User: A tyrosine on one strand of my target, a DUF4783 domain-containing protein from Bacteroidota, is surrounded by the CDR3 loop of a nanobody.

The target sequence is: MLKKKLWVVLLSVMSISLSAQSFEKALEQVKVGFVGGNYAVISDLFSESVDLTVLKTDGIYSKAQAKGVLKSFFENEKPKSFQLKHQGSSKDGTVYAIGLYESVRKSYRVYALFKSKDGIYTVVQLQIEEDL

The starting nanobody is: QVQLVESGGGLAKPGGSLRLSCVATGTISEINIMGWYRQAPGKDRELVAEITSDGNIDYADSVKGRFTISRDDAKNAVYLQMSDLKSEDTAVYYCNIDLISISPGRLRPSIYWGQGTRVTVSS

Computed backbone of the complex, before any changes:
């Protein structure tokens, strides 16, 4: 009886953790990705088509192509730190985040636009530009 | 197009006060982040203080308790009240804004910097 109730509680907690991709969890995944220079962690959040601006690279890319662009960026711009500056929602209900990425070479301003579909948040736009 | 006009810099003695002002002009809908950075001779530009449209404030550790940032959204202005000035506060101070324009499906950020106002603290 006790083990059965413990299993039900454990399954409920695991189900909540596995099924929920709140904005806070999606944002944390972006933060962890930038902190570690982990392009795969960030690209897992991409929609199938993403509006990507990374320095001079600007356009609409597939998830796989955008992952490659991020890989090249982190290879040239090794991570030093990442700090969330601001997050908010627009009047049309989209959600965004602004961060500061410090590489060992330069400072970058990072912008991410998120959309929710069926309770899952994806990054539909990512922009990385030099901060001065 | 947006332009930033900084004022209030100058010469101060240790323990003195200055008030920096920065006014953004042009076509502006909403400014998400406003702030002050500084650059001392031979050093990298560093954050001094920033304030978000939600009223969240962040200060560099070196200025906490001495400097106060505020914003006036009606005037598109940001202010830095500097008190108990020290020689290490000597720098060029830059106003910065981060303005986001959102259209359907697209976020367009714009970052603007002032030309800087010099603050010199010397006895």
């Amino acid at each position: 009886m006790l083990k059965k109730k413990l299993w039900v509680v454990l399954l409920s907690v695991m189900s909540i953790s596995l099924s929920a991709q709140s904005f806070e969890k999606a944002l944390e995944q972006v933060k962890v990705g930038f902190v570690g220079g982990n392009y795969a962690v960030i690209s897992d959040l991409f929609s199938e088509s993403v509006d990507l601006t990374v320095l001079k690279t600007d356009g609409i890319y597939s998830k796989a192509q955008a992952k490659g662009v991020l890989k090249s960026f982190f290879e040239n711009e090794k991570p030093k730190s990442f700090q969330l500056k601001h997050q908010g929602s627009s009047k049309d209900g989209t959600v965004y985040a602004i961060g500061l990425y410090e590489s060992v070479r330069k400072s970058y301003r990072v912008y991410a636009l998120f959309k929710s579909k069926d309770g899952i948040y994806t990054v539909v736009q990512l922009q990385i530009e030099e901060d001065l | 197009q947006v332009q930033l006009v900084e004022s209030g810099g100058g010469l101060a003695k240790p323990g003195g006060s200055l008030r920096l002002s920065c006014v953004a002009t042009g076509t502006i809908s909403e400014i998400n982040i406003m702030g002050w950075y500084r650059q001392a001779p031979g050093k990298d530009r560093e954050l001094v203080a920033e304030i978000t449209s939600d009223g969240n404030i962040d200060y560099a550790d070196s200025v906490k308790g001495r400097f106060t940032i505020s914003r006036d959204d009606a005037k598109n202005a940001v202010y830095l009240q500097m008190s108990d000035l020290k020689s290490e506060d000597t720098a060029v101070y830059y106003c910065n804004i981060d303005l986001i324009s959102i259209s359907p499906g697209r976020l367009r950020p714009s970052i603007y910097w002032g030309q800087g106002t010099r603050v010199t603290v010397s006895s």

How should I read mutations to this binder?

Advisor: That tyrosine is the target's Y111. Numbering runs sequentially along each chain, not by an antibody scheme. Mutations are always in the binder, and each step is compared with the parent, the best design so far. All structures and outcomes here are computed, with nothing measured.

User: What does D98E+I100V+L107Q do in CDR3? D98 forms a salt bridge with target R109 and a hydrogen bond with Y111. I100 touches target Y96, I98 and Y111, while L107 lies against Y96, Y111 and L113.

Advisor: Predicted binding is weaker, and no reliable pose emerges. Glutamine may be too polar for that hydrophobic patch, but any of the mutations could be responsible.

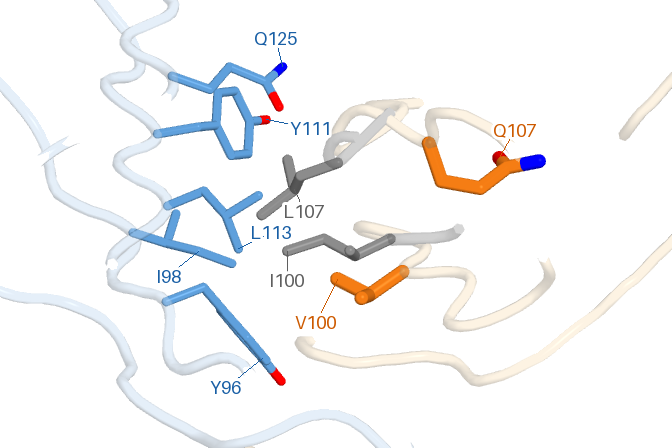
L107Q and I100V overlaid on the parent's pose near Y96, I98, Y111 and L113, with old side chains gray, new ones orange and target residues blue. Only one of the repeated predictions is pictured each time, with dashes for its possible hydrogen bonds; the description keeps to bonds found in a majority of the models.

User: And E50Y+L107A+I111Q? E50, in CDR2, pairs with target K85. In CDR3, L107 covers the hydrophobic patch and I111 rests on target R109.

Advisor: It scores below the parent, with its placement uncertain. Losing a charge pair and most of the leucine side chain could both cost something.

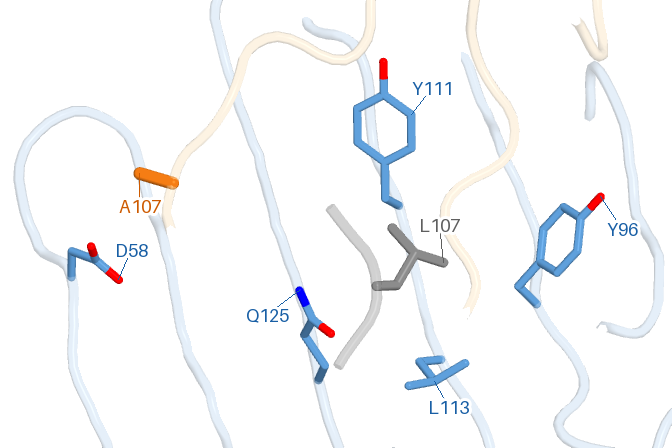
L107A superimposed on the parent's pose, near target Y96, Y111 and L113.

User: What about E50Q+G105L? E50 has its salt bridge to target K85, and G105 in CDR3 only grazes target L113.

Advisor: This pair is predicted to impair binding and gives no trustworthy pose. Glutamine keeps glutamate's shape without its charge, which may matter, though replacing glycine could also strain the loop.

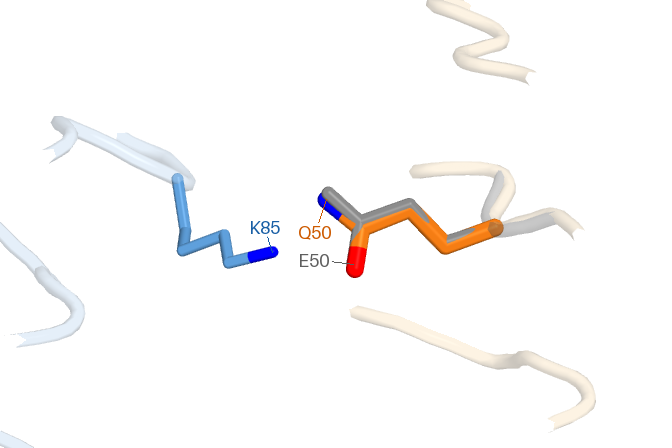
E50Q beside target K85, overlaid on the parent's pose.

User: How does I33L+L107D fare? I33, in CDR1, touches target H86 and I98, and L107 sits on target Y96, Y111 and L113.

Advisor: Computed binding goes down, and the model cannot place the binder with confidence. A carboxylate is probably ill suited to those rings and that leucine, although I33L may contribute.

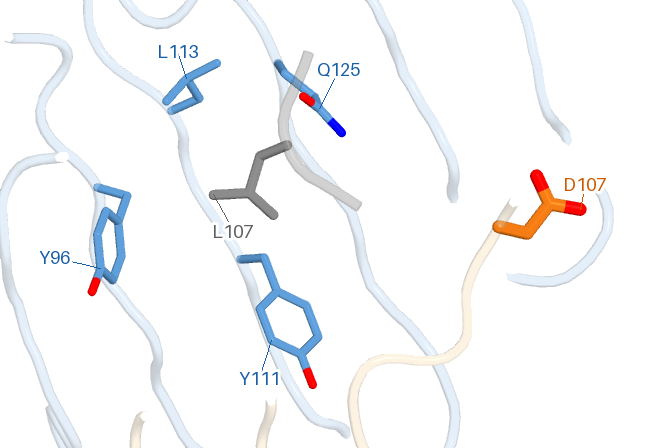
L107D superimposed on the parent's pose, among target Y96, Y111, L113 and Q125.

User: And L107I+R108F? Besides covering that patch, L107 makes a backbone hydrogen bond to target Q125. Its neighbour R108 has no lasting contact.

Advisor: Predicted binding is stronger, so this becomes the parent. I107 keeps target L113 and the bond to Q125 but leaves the tyrosines, and F108 makes no consistent contact. Binder T52 now reaches target H86. These contacts do not clearly explain the gain.

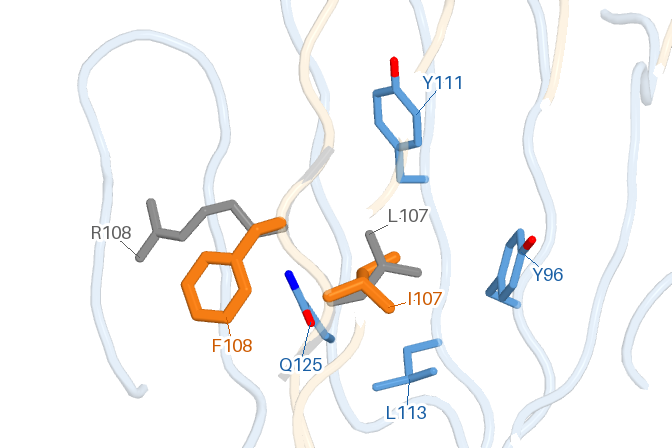
L107I and R108F, with target Y96, Y111, L113 and Q125.

User: What happens with I100L+I111E? I100 sits against target Y96, I98 and Y111, and I111 against target R109.

Advisor: It scores far below the parent, without a dependable pose. Glutamate might seem a match for R109, but the target's E129 and D131 are nearby and may repel it. Leucine's different branching could also fit poorly.

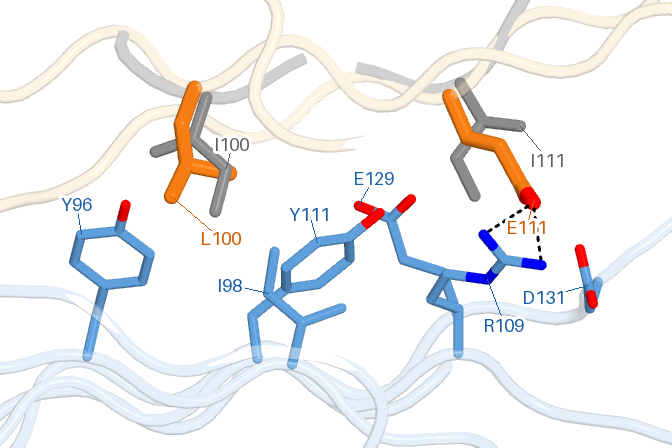
I100L and I111E, with target Y96, I98, R109, Y111, E129 and D131.

User: How about E50Q+I100Y, changing the partner of target K85 and the residue between the target's tyrosines?

Advisor: Computed binding drops sharply, and the pose is unresolved. A ring may be too bulky at binder position 100, but the charge pair with K85 is removed too.

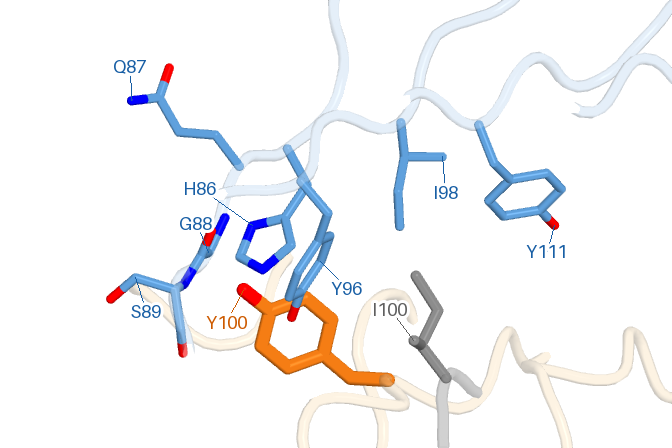
I100Y overlaid on the parent's pose, near target H86, Y96, I98 and Y111.

User: And I33L+I111G? The old side chains touch target H86 and I98, and target R109, respectively.

Advisor: Predicted binding is much weaker, with no convincing placement. Glycine leaves no side chain to lie along R109, and leucine may sit differently on H86. Their effects cannot be separated.

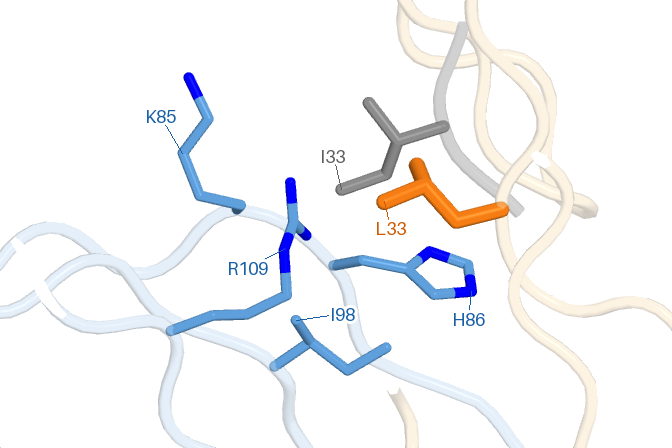
I33L with target K85, H86, I98 and R109.

User: What of D98Q+R106Y+I111L? D98 bonds to target R109 and Y111, R106 in CDR3 forms a salt bridge with target D51, and I111 touches R109.

Advisor: The variant is greatly inferior by the score and has no reliable pose. Both salt bridges lose their binder charge, which is a plausible cause.

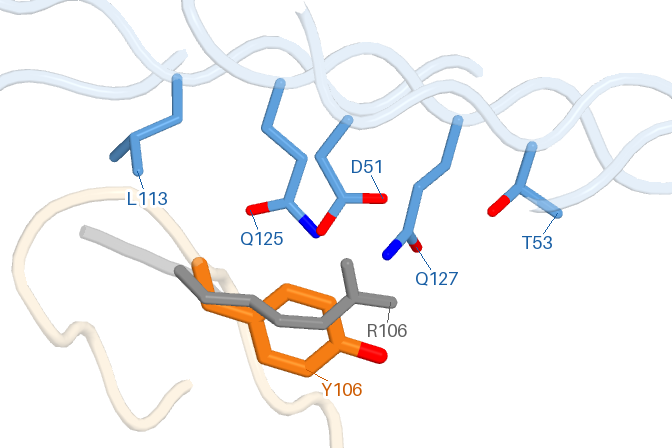
R106Y near target D51, T53, L113, Q125 and Q127.

User: And E50Q+I111D, at the residues facing target K85 and R109?

Advisor: These are predicted to impair binding severely, leaving the pose in doubt. Again an acid lands near the target's acidic end, and again K85 loses its partner. Either could account for it.

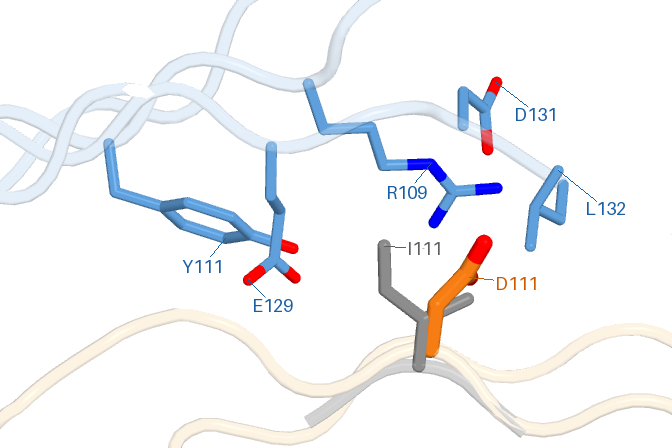
I111D superimposed on the parent's pose, near target R109, E129 and D131.

User: What does I100V+I111M do? I100 touches target Y96, I98 and Y111, and I111 touches target R109.

Advisor: Computed binding goes up, and both are carried forward. V100 keeps the same partners with a smaller side chain that is still beta-branched. M111 extends past R109 to target E129 and D131, and binder I107 picks up target Y96. Either mutation might help, and valine now looks an unlikely sole cause of the first step's loss.

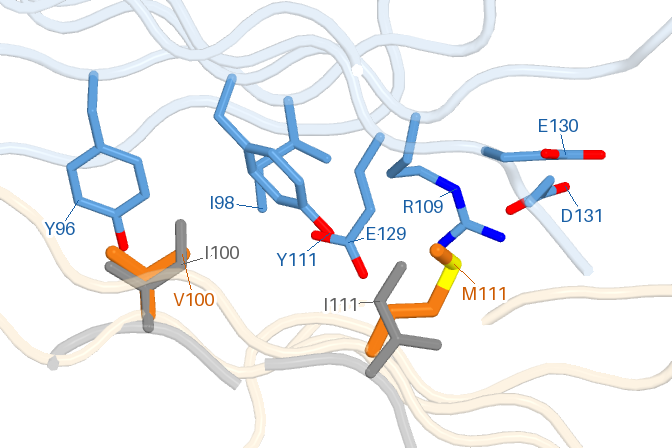
I111M and I100V, with target Y96, I98, R109, Y111, E129 and D131.

User: What about D98L alone? The aspartate pairs with target R109, hydrogen-bonds to Y111 and also touches I98.

Advisor: It scores far below the parent. Leucine still touches target I98 and Y111 but can make neither polar bond. Binder N96 also loses its hydrogen bond to R109, and V100 loses I98 and Y111. New bonds from binder D54 to target H86 and binder D58 to target K85 do not compensate. The aspartate appears to organize the centre of the interface.

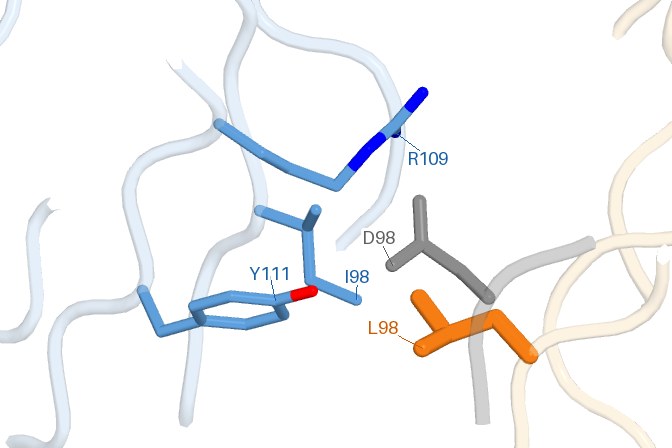
D98L with target I98, R109 and Y111.

User: And M111N? The methionine lies along target R109, E129 and D131.

Advisor: Predicted binding is about the same, so the parent keeps methionine. Asparagine touches only R109, which suggests that reaching E129 and D131 adds little and that a neutral polar residue is tolerated.

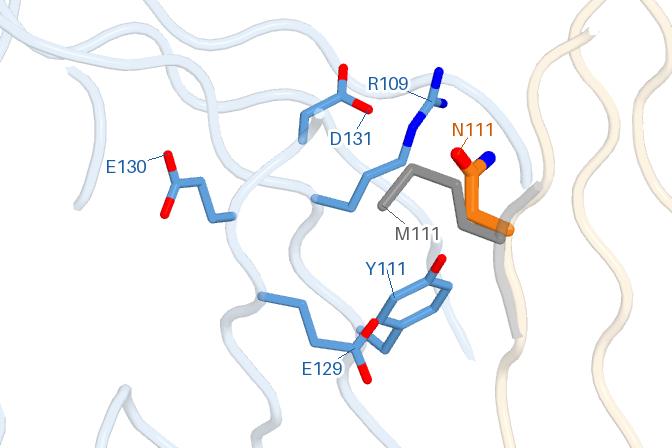
M111N near target R109, E129, E130 and D131.

User: How does S101V+I107L+M111H do? S101, in CDR3, has no regular partner. I107 touches target Y96 and L113 and bonds to Q125, while M111 spans target R109, E129 and D131.

Advisor: It is superior by the score and becomes the parent. V101 has no regular partner either, and the restored L107 keeps the isoleucine's contacts. H111 lies on R109 and E129 and hydrogen-bonds to the backbone of target E130. That bond may help, though no variant isolates it.

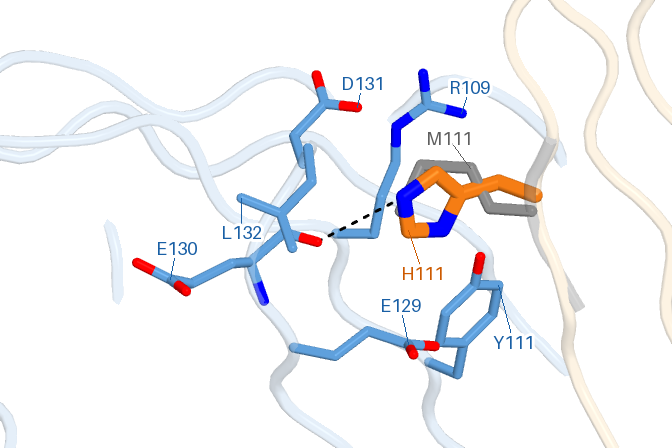
M111H with target R109, E129, E130 and D131.

User: What about R106K+P109L? R106 pairs with target D51 and touches Q125. P109, also in CDR3, rests on target Y111 and Q127.

Advisor: Computed binding falls steeply, and no credible pose remains. Lysine keeps the charge but lacks arginine's reach and paired hydrogen bonds, while losing proline may loosen the loop. Either or both could be the cause.

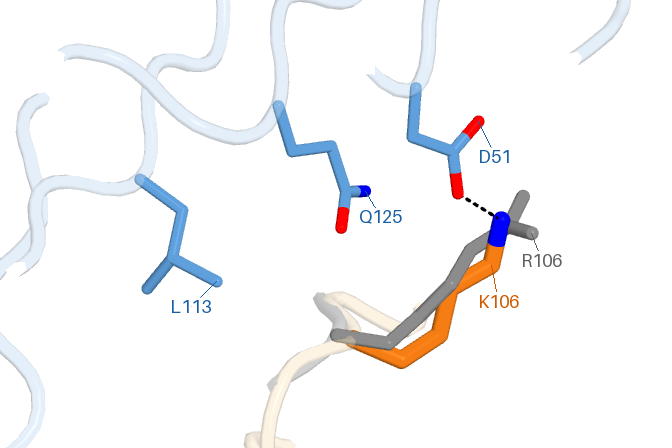
R106K near target D51, L113 and Q125.

User: And E30D? This CDR1 glutamate has no steady contact with the target.

Advisor: It is predicted to improve binding and is kept. D30 has no steady contact either, so the interface offers no explanation.

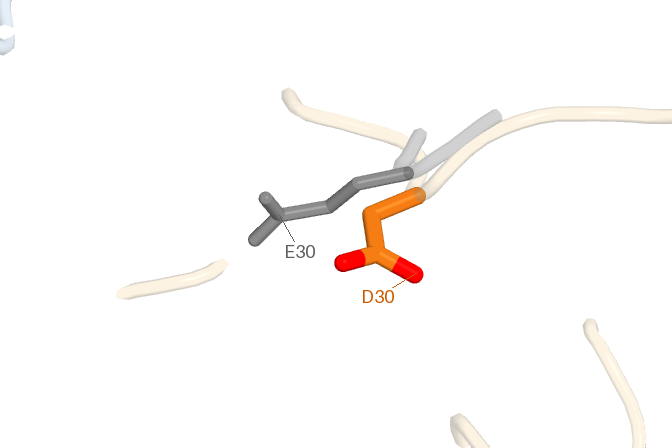
E30D, with no target residue close enough to be drawn.

User: Which design is best overall?

Advisor: That one, carrying E30D+I100V+S101V+R108F+I111H relative to the start. Its predicted binding is far stronger than the starting design's, and its interface is modelled with confidence.

Its sequence is: QVQLVESGGGLAKPGGSLRLSCVATGTISDINIMGWYRQAPGKDRELVAEITSDGNIDYADSVKGRFTISRDDAKNAVYLQMSDLKSEDTAVYYCNIDLVVISPGRLFPSHYWGQGTRVTVSS

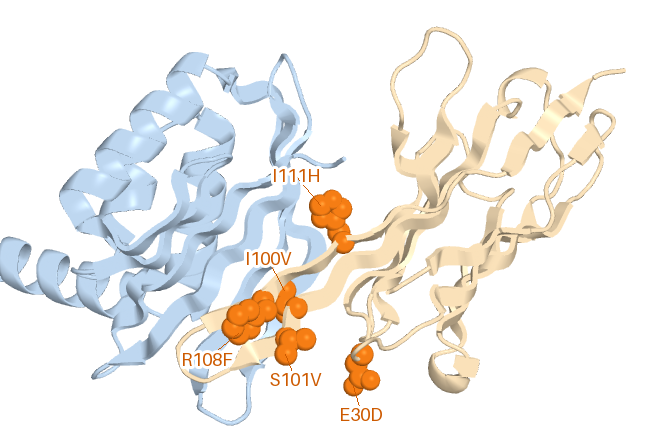
The whole final complex, with the target pale blue, the binder pale orange and side chains that differ from the start as orange spheres.

User: So what does this target want from a binder?

Advisor: The predictions favor a hydrophobic centre held by charge pairs. The clearest requirement is binder D98, which engages target R109 and Y111, and where leucine alone is very costly. Around target Y96, I98, Y111 and L113, they favor valine or isoleucine at binder position 100 and leucine or isoleucine at 107. At binder position 111, histidine, methionine and asparagine all suit the surface by target R109.

They also favor keeping binder E50 against target K85, R106 against D51, I33 against H86 and I98, and P109 against Y111. Every variant changing these scores lower, though always with other mutations present. With the same caveat, the predictions argue against leucine or tyrosine at binder position 100, polar or very small side chains at 107, and acids or glycine at 111.